# Seventeen steps across one nanobody interface

The target: MTKPTALTPARATKMVWKLAANDLTTWIQRVHFKEQLAKRNLIVADVRYLLKFGYVYDDAEKSSQDGFWKYKVEGKTPNSHNRSLVVVIVPDFDTKMIKFITIFWKDEYPMRNPSGMLE

The starting nanobody: QVQLVESGGGLVQAGDSLRLSCAASGRTFKAYLMGWFRQALGKEREFVAVINVIVDSTYYTDSVKGRFTISRDNAKNTVYLQMNSLKPEDTAVYYCARDREGPGVILISPEDVAYWGQGTQVTVSS

Modelled complex:
């Protein structure tokens, strides 16, 4: 069977914006993601802003779930104090769902990619 | 060579409304984010509002929520700021701002702005 191909960064950016702008989109937030958010004194509003106004710059990585892809959405938020955030998501554009993997400050991992830490 | 031209500023009384316009001209970059900043005398330029022109998502600084509305007309490459219930604290030069297509431009801090307009003065007397 043919599996979906990853979106390019530019296309992923626009598709994530569309998902974030849709009030019916389901957010799946597991314990790890909530812990990473709280650890950094960030709130859900920061994540919502990041999805609505942030950018995907890196190529997608395969998710542990077959046929799905991880995207890093990057940007600053009103509560980021001029630091760039990275949220790692696995969107399902057909069912309008977003699974949140982790969030971190871009300057925490300048030489590493933590997106694969928790699948 | 993108030029942003603000208009609609002026002197008004507290409680009045104004509508600012920002028209883009010149080279046609695809803009994704457009916004407004303001600078009061003796203060740093501060964020007011942003719109994602692809999906119409908006965000406002707390002091203007419920009073100001940002909107856009993509056919005219124009962004508007409807300012209602104006206060003396809203007195400032208002600057239109936009990103450029490409990495690193997020319209929340002045250093992230790719293009600025010339500014339009808004003065609200008590």

The target is a DUF4258 domain-containing protein from Puniceispirillum, and the sequence shown may be only one domain of it. The binder is a nanobody of 126 residues, numbered straight along its chain. All structures and outcomes here were computed, not measured: a structure prediction model scored each variant's interface, and that score is what rose or fell.

## The site before any change

The target offered a mixed surface. One helix presented K14, W17, K18 and A21, and another presented Y49, K52 and F53. Beyond them lay Y55 and Y57, the strand residue G75, and a loop with K76, P78 and N82. That made a greasy, aromatic middle with lysines around it.

In the starting model, the binder's CDR1 placed Y32 against the target's K14, W17 and Y55. CDR2 covered the helices: V50 on F53, N52 on W17 and F53, I54 and V55 on W17, and Y59 among Y49, F53 and P78. CDR3 reached the rest, with D99 hydrogen-bonded to Y55, I106 on G75, I108 on Y49 and P78, and the acids E111 and D112 near N82 and K76.

Each step below started from the running best, the top design up to that point.

## CDR3 over Y49 and the K76 loop

Step 1 was the mutation I108→L, in CDR3. The modelled interface improved, and L108 became part of the running best. I108 had packed on the target's Y49 and P78; L108 kept both and added T77. Nearby, the binder's I106 also picked up K76. Leucine is the same size as isoleucine but differently branched, so a better fit to this greasy spot is a plausible reason.

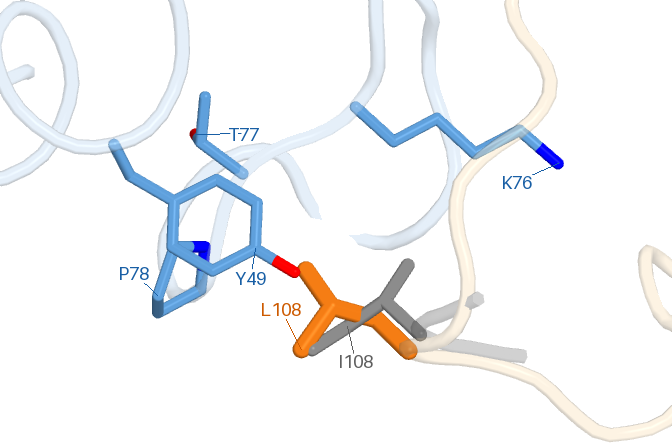
Close-up of I108→L with the target's Y49, K76, T77 and P78; the old side chain is gray, the new one orange and the target's residues blue. Dashes in these pictures mark polar contacts in a single prediction; the text goes by what most predictions agree on, which may be fewer bonds.

Step 2 joined two neighbouring CDR3 mutations, E111→D + D112→N. The pair underperformed the running best in silico and was dropped. E111 had hydrogen-bonded to the target's N82, and the shorter D111 held no steady contact. D112 had formed a salt bridge with K76, which N112 replaced with a hydrogen bond. Losing a negative charge beside a lysine may have hurt, but the pair can't be split into separate effects.

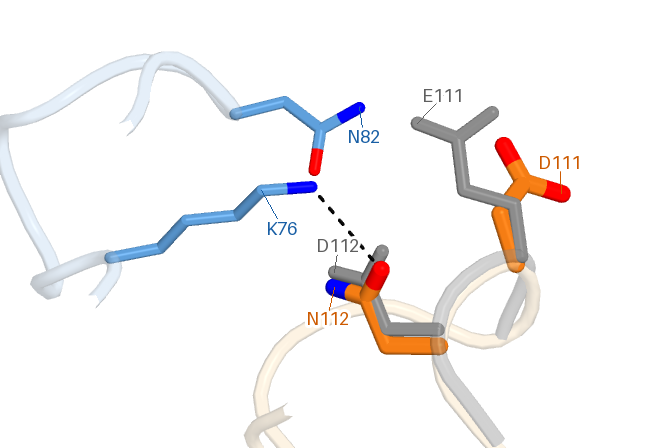
Close-up of E111→D + D112→N with the target's K76 and N82.

## The K52 edge and its CDR3 neighbours

Step 3 was S57→D, in CDR2. Predicted binding was about level with the running best, which stayed as it was. S57 had packed on the target's K52 and F53. D57 gave up F53 but formed a salt bridge with K52, and the binder's E111 gained one with K76. On paper, that is opposite charges meeting; in the ranking, it bought nothing by itself.

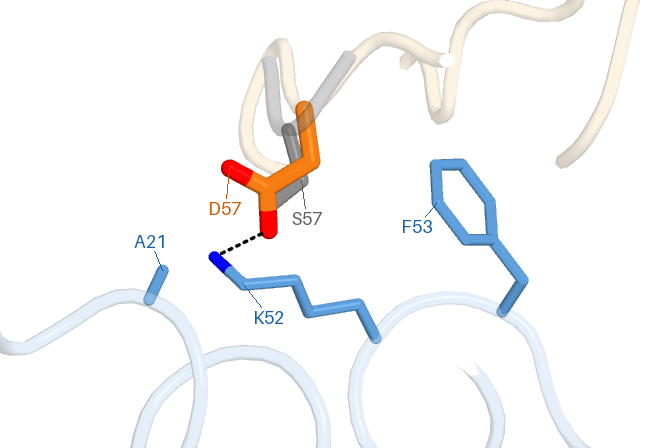
Close-up of S57→D with the target's A21, K52 and F53.

Step 4 put G104→I + L108→Q into CDR3. Together they were predicted to diminish binding, and neither was kept. I104 held a backbone hydrogen bond to the target's Y57, while Q108 stayed on Y49 and P78 but lost T77. A polar side chain in a greasy contact is one likely cost, though the bulkier residue at 104 arrived with it and could share the blame.

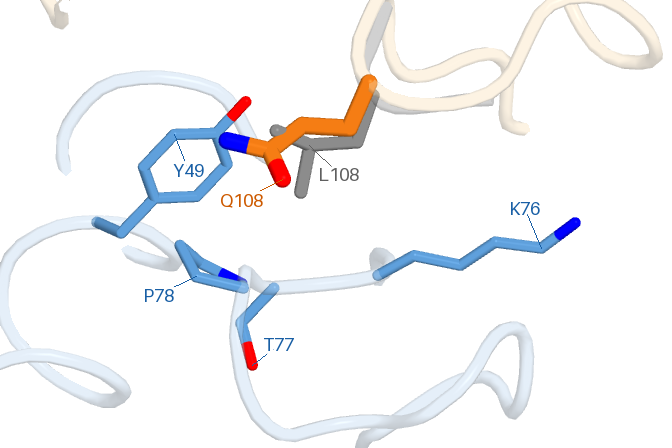
Close-up of L108→Q with the target's Y49, K76, T77 and P78.

Step 5 returned to the same position with a single mutation, L108→D. The modelled interface deteriorated, and L108 remained. This time the whole pose changed: D108 left Y49, T77 and P78 and sat by the target's R30 and V31, with its side chain hydrogen-bonded to the backbone of V31. A charged group probably suits the original greasy contact poorly.

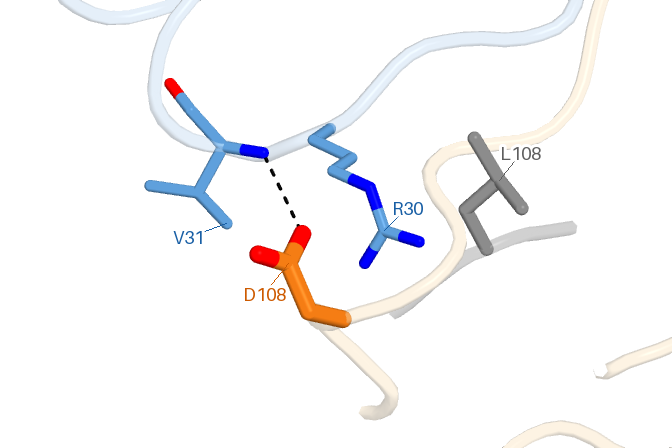
Close-up of L108→D beside the target's R30 and V31, with the old binder laid onto the new pose.

Step 6 combined S57→D, in CDR2, with S109→H, in CDR3. The pair outperformed the running best in silico, and both mutations were carried forward. D57 packed on the target's A21 and K52 and again paired its charge with K52. S109 had made only slight contact with N82, whereas H109 packed on K76 and N82. The binder's L33 also came to rest on Y55. Since S57→D had been level alone, the gain depended on having H109 there too, but H109 had not been tried by itself on that earlier background.

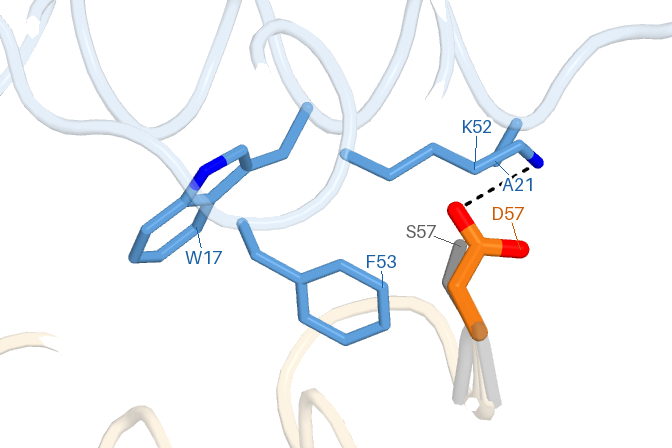
Close-up of S57→D with the target's W17, A21, K52 and F53.

Step 7 was V105→T, in CDR3. Predicted binding held steady, and V105 stayed in the running best. The valine had only grazed the target's Y55, and the threonine only grazed Y55 and Y57. The two side chains are similar in size, and with so little contact at stake, a flat result is unsurprising.

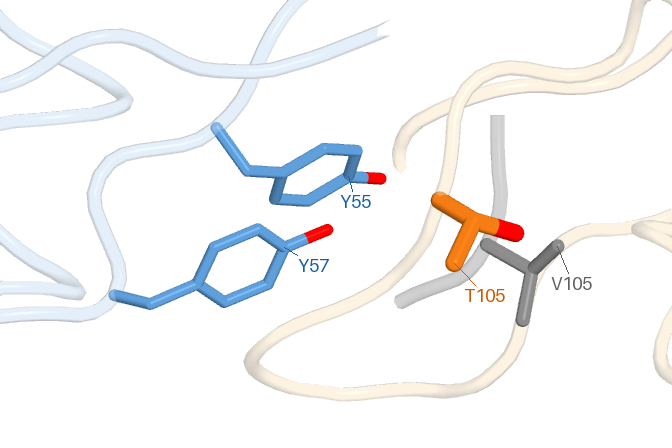
Close-up of V105→T with the target's Y55 and Y57.

Step 8 was D57→S, which undid one half of step 6 and left H109 in place. Predicted binding was far weaker, so D57 stayed. S57 still packed on the target's K52, but the salt bridge and the contact with A21 were gone. Elsewhere, the binder's L33 lost Y55 and L108 lost K76. Loss of the charge pair is the simplest reading. Yet the same exchange had been neutral with S109 present, so the value of D57 seems to depend on its surroundings, and the contacts don't show how.

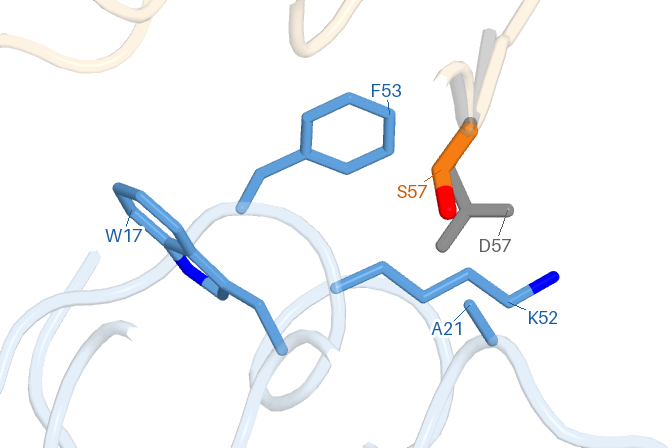
Close-up of D57→S with the target's W17, A21, K52 and F53.

## CDR2 over W17 and F53

Step 9 was I54→V, in CDR2. The modelled interface was essentially unchanged, and I54 was retained. Both side chains packed on the target's W17. Valine is slightly smaller but equally greasy, which would explain why the exchange cost nothing.

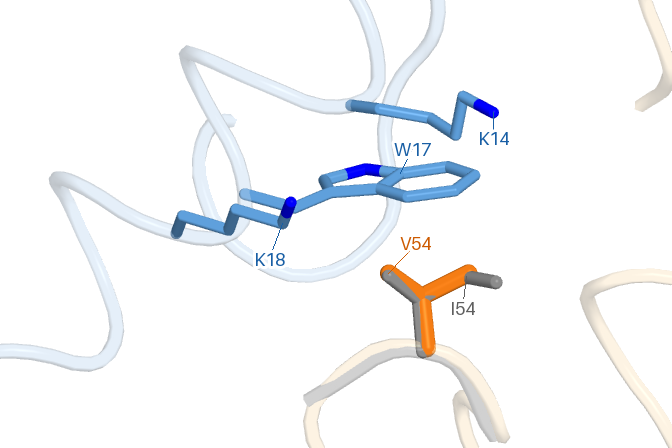
Close-up of I54→V with the target's K14, W17 and K18.

Step 10 paired V50→P, in CDR2, with E111→K, in CDR3. The pair fell far behind the running best in silico and was rejected. P50 still packed on the target's F53, but K111 lost the hydrogen bond to N82, and the binder's D57 lost its salt bridge with K52. Those missing polar contacts may explain part of the drop. How much belongs to the proline and how much to the lysine is unknown.

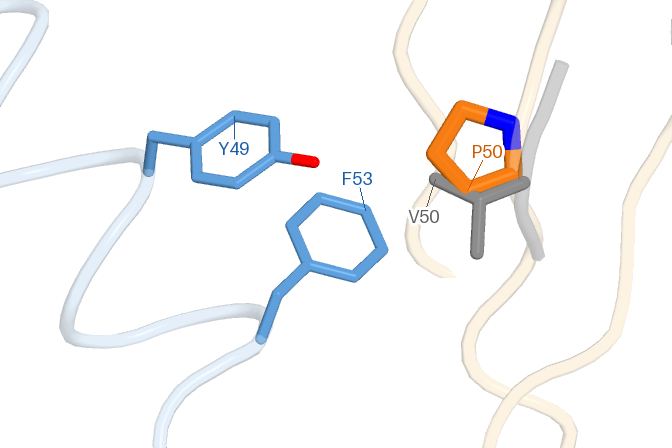
Close-up of V50→P with the target's Y49 and F53.

Step 11 was V55→I, also in CDR2. It matched the running best without displacing it. V55 had packed on the target's W17, K18 and A21; I55 kept all three and added K52. The binder's I54 gained K18, while D57 lost A21. The small gains and losses may simply have balanced.

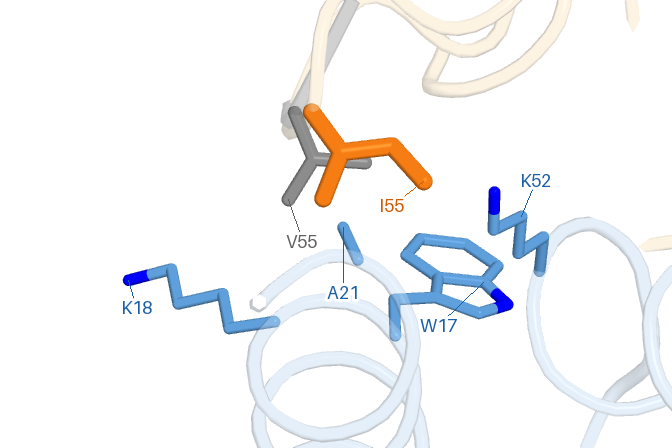
Close-up of V55→I with the target's W17, K18, A21 and K52.

## CDR3 alongside Y55 and Y57

Step 12 was D99→E, near the start of CDR3. The mutation was predicted to diminish binding, and D99 was kept. The aspartate had hydrogen-bonded to the target's Y55; the glutamate held no steady contact. The charge was the same, so the extra length is the likely problem.

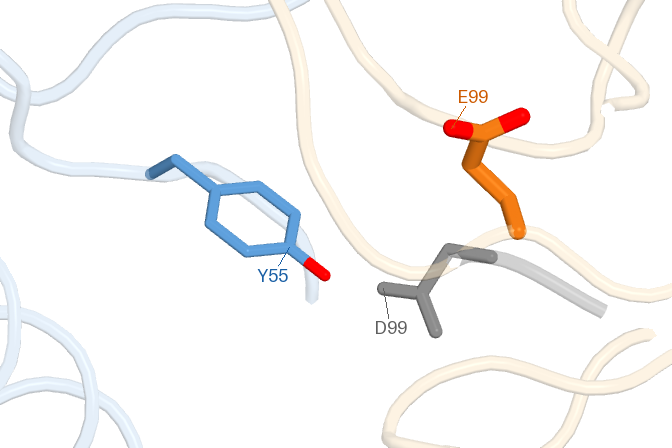
Close-up of D99→E with the target's Y55.

Step 13 was P103→V. There was no real change in predicted binding, and P103 stayed. The proline had packed on the target's Y57, and the valine touched nothing steadily. The binder's D57 also lost its contact with A21. The contact with Y57 apparently counted for little.

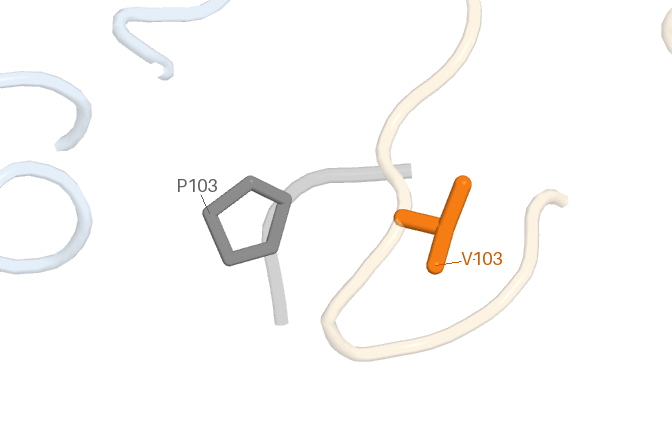
Close-up of P103→V, with the old binder laid onto the new pose and no target residue near enough to be drawn.

Step 14 was G102→R. This variant also ranked level, leaving G102 in place. The glycine had only brushed the target's Y55, and the much larger, positively charged arginine found no steady partner. The binder's L108 lost K76 as well. A side chain that settles on nothing would be expected to add little.

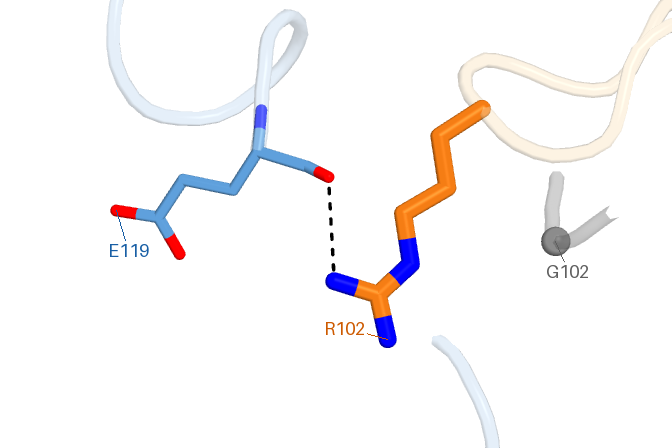
Close-up of G102→R with the target's E119, with the old binder laid onto the new pose.

## The aromatic patch

Step 15 was Y59→G, in CDR2. The modelled interface deteriorated sharply, and Y59 was kept. The tyrosine had packed on the target's Y49, F53 and P78; the glycine just grazed F53. The binder's D57 lost its salt bridge with K52 too. Removing a large aromatic side chain from the middle of a greasy patch probably accounts for much of the fall.

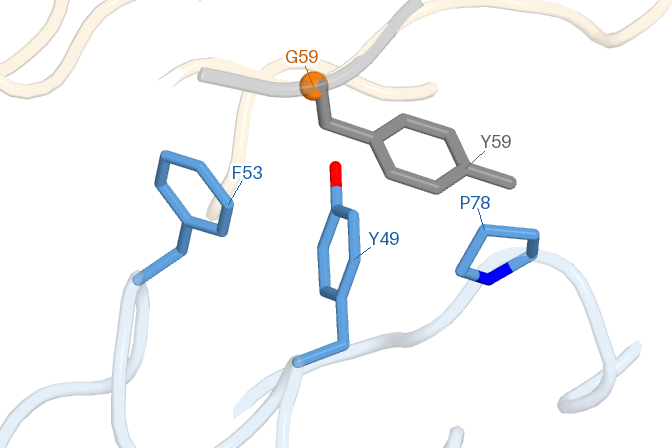
Close-up of Y59→G with the target's Y49, F53 and P78.

Step 16 combined L33→F, in CDR1, with I51→V, in CDR2. Predicted binding was far weaker, and both original residues stayed. Yet L33 had packed only on the target's Y55, while F33 packed on W17, F53 and Y55. I51 had made slight contact with F53, and V51 made none that lasted. The contacts don't explain so large a drop, and the two mutations weren't separated.

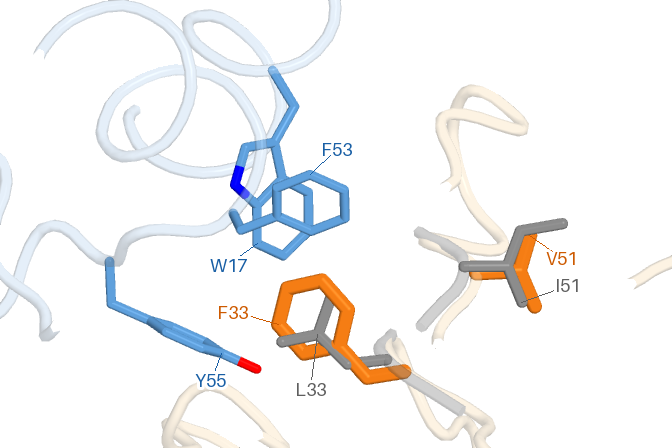
Close-up of L33→F + I51→V with the target's W17, F53 and Y55.

## CDR3 along the strand at G75

Step 17 was I106→N, in CDR3. It was predicted to boost binding, and N106 entered the running best. I106 had packed on the target's G54 and G75. N106 packed on F53, G75 and K76, and its side chain hydrogen-bonded to the backbone of K76. A polar side chain can make such a bond and isoleucine's cannot, which is a likely reason for the gain.

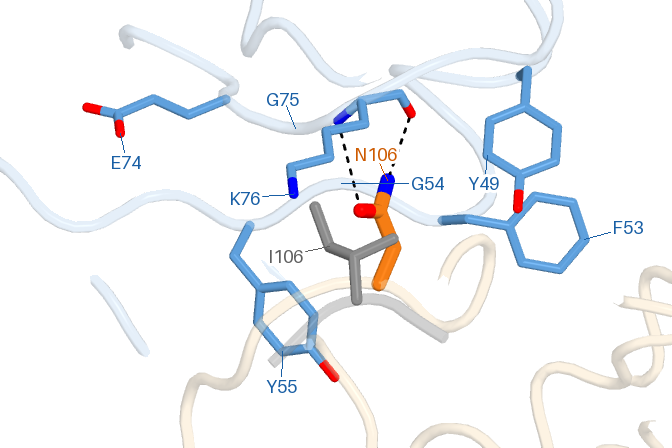
Close-up of I106→N with the target's Y49, F53, G54, Y55, E74, G75 and K76.

## The best design

That last variant was the overall best. It differs from the start by S57→D + I106→N + I108→L + S109→H, and its modelled interface ranked far better than the starting one.

The best design: QVQLVESGGGLVQAGDSLRLSCAASGRTFKAYLMGWFRQALGKEREFVAVINVIVDDTYYTDSVKGRFTISRDNAKNTVYLQMNSLKPEDTAVYYCARDREGPGVNLLHPEDVAYWGQGTQVTVSS

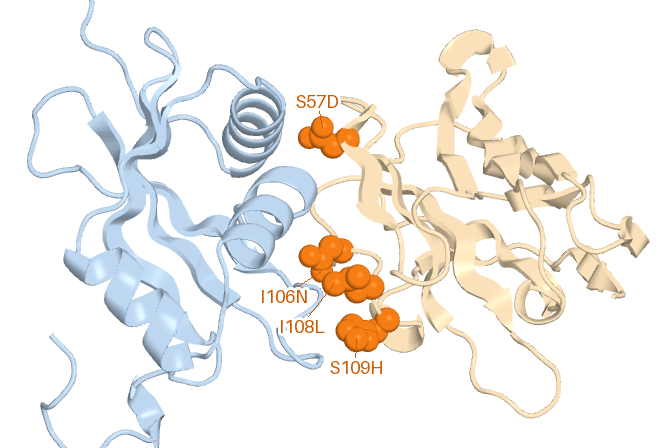
The whole final complex, with the target pale blue, the binder pale orange and the side chains that differ from the start shown as orange spheres.

## What this target wants from a binder

The predictions favor a greasy, aromatic centre. Y59 belongs on the target's Y49, F53 and P78, though only glycine was tried against it. Position 108 favors leucine: aspartate did worse, and so did glutamine, although that came with a change at 104. Over W17, positions 54 and 55 accept either valine or isoleucine.

Around that centre, the predictions favor polar groups of the right length. At 57, an acid facing K52 mattered greatly alongside H109, but not alongside S109. At 99, aspartate was preferred to glutamate for reaching Y55. At 106, asparagine did better than isoleucine beside K76. E111 and D112 look worth keeping near N82 and K76, but they were only changed in company.

L33, V50 and I51 also look best left alone, again on the evidence of paired mutations. Positions 102, 103 and 105 tolerated the single changes tried, so they are poor places to expect large gains. What to avoid, on these predictions, is charge at 108, an emptied position 59, and trust in contact counts alone: step 16 added contacts and still fell far behind.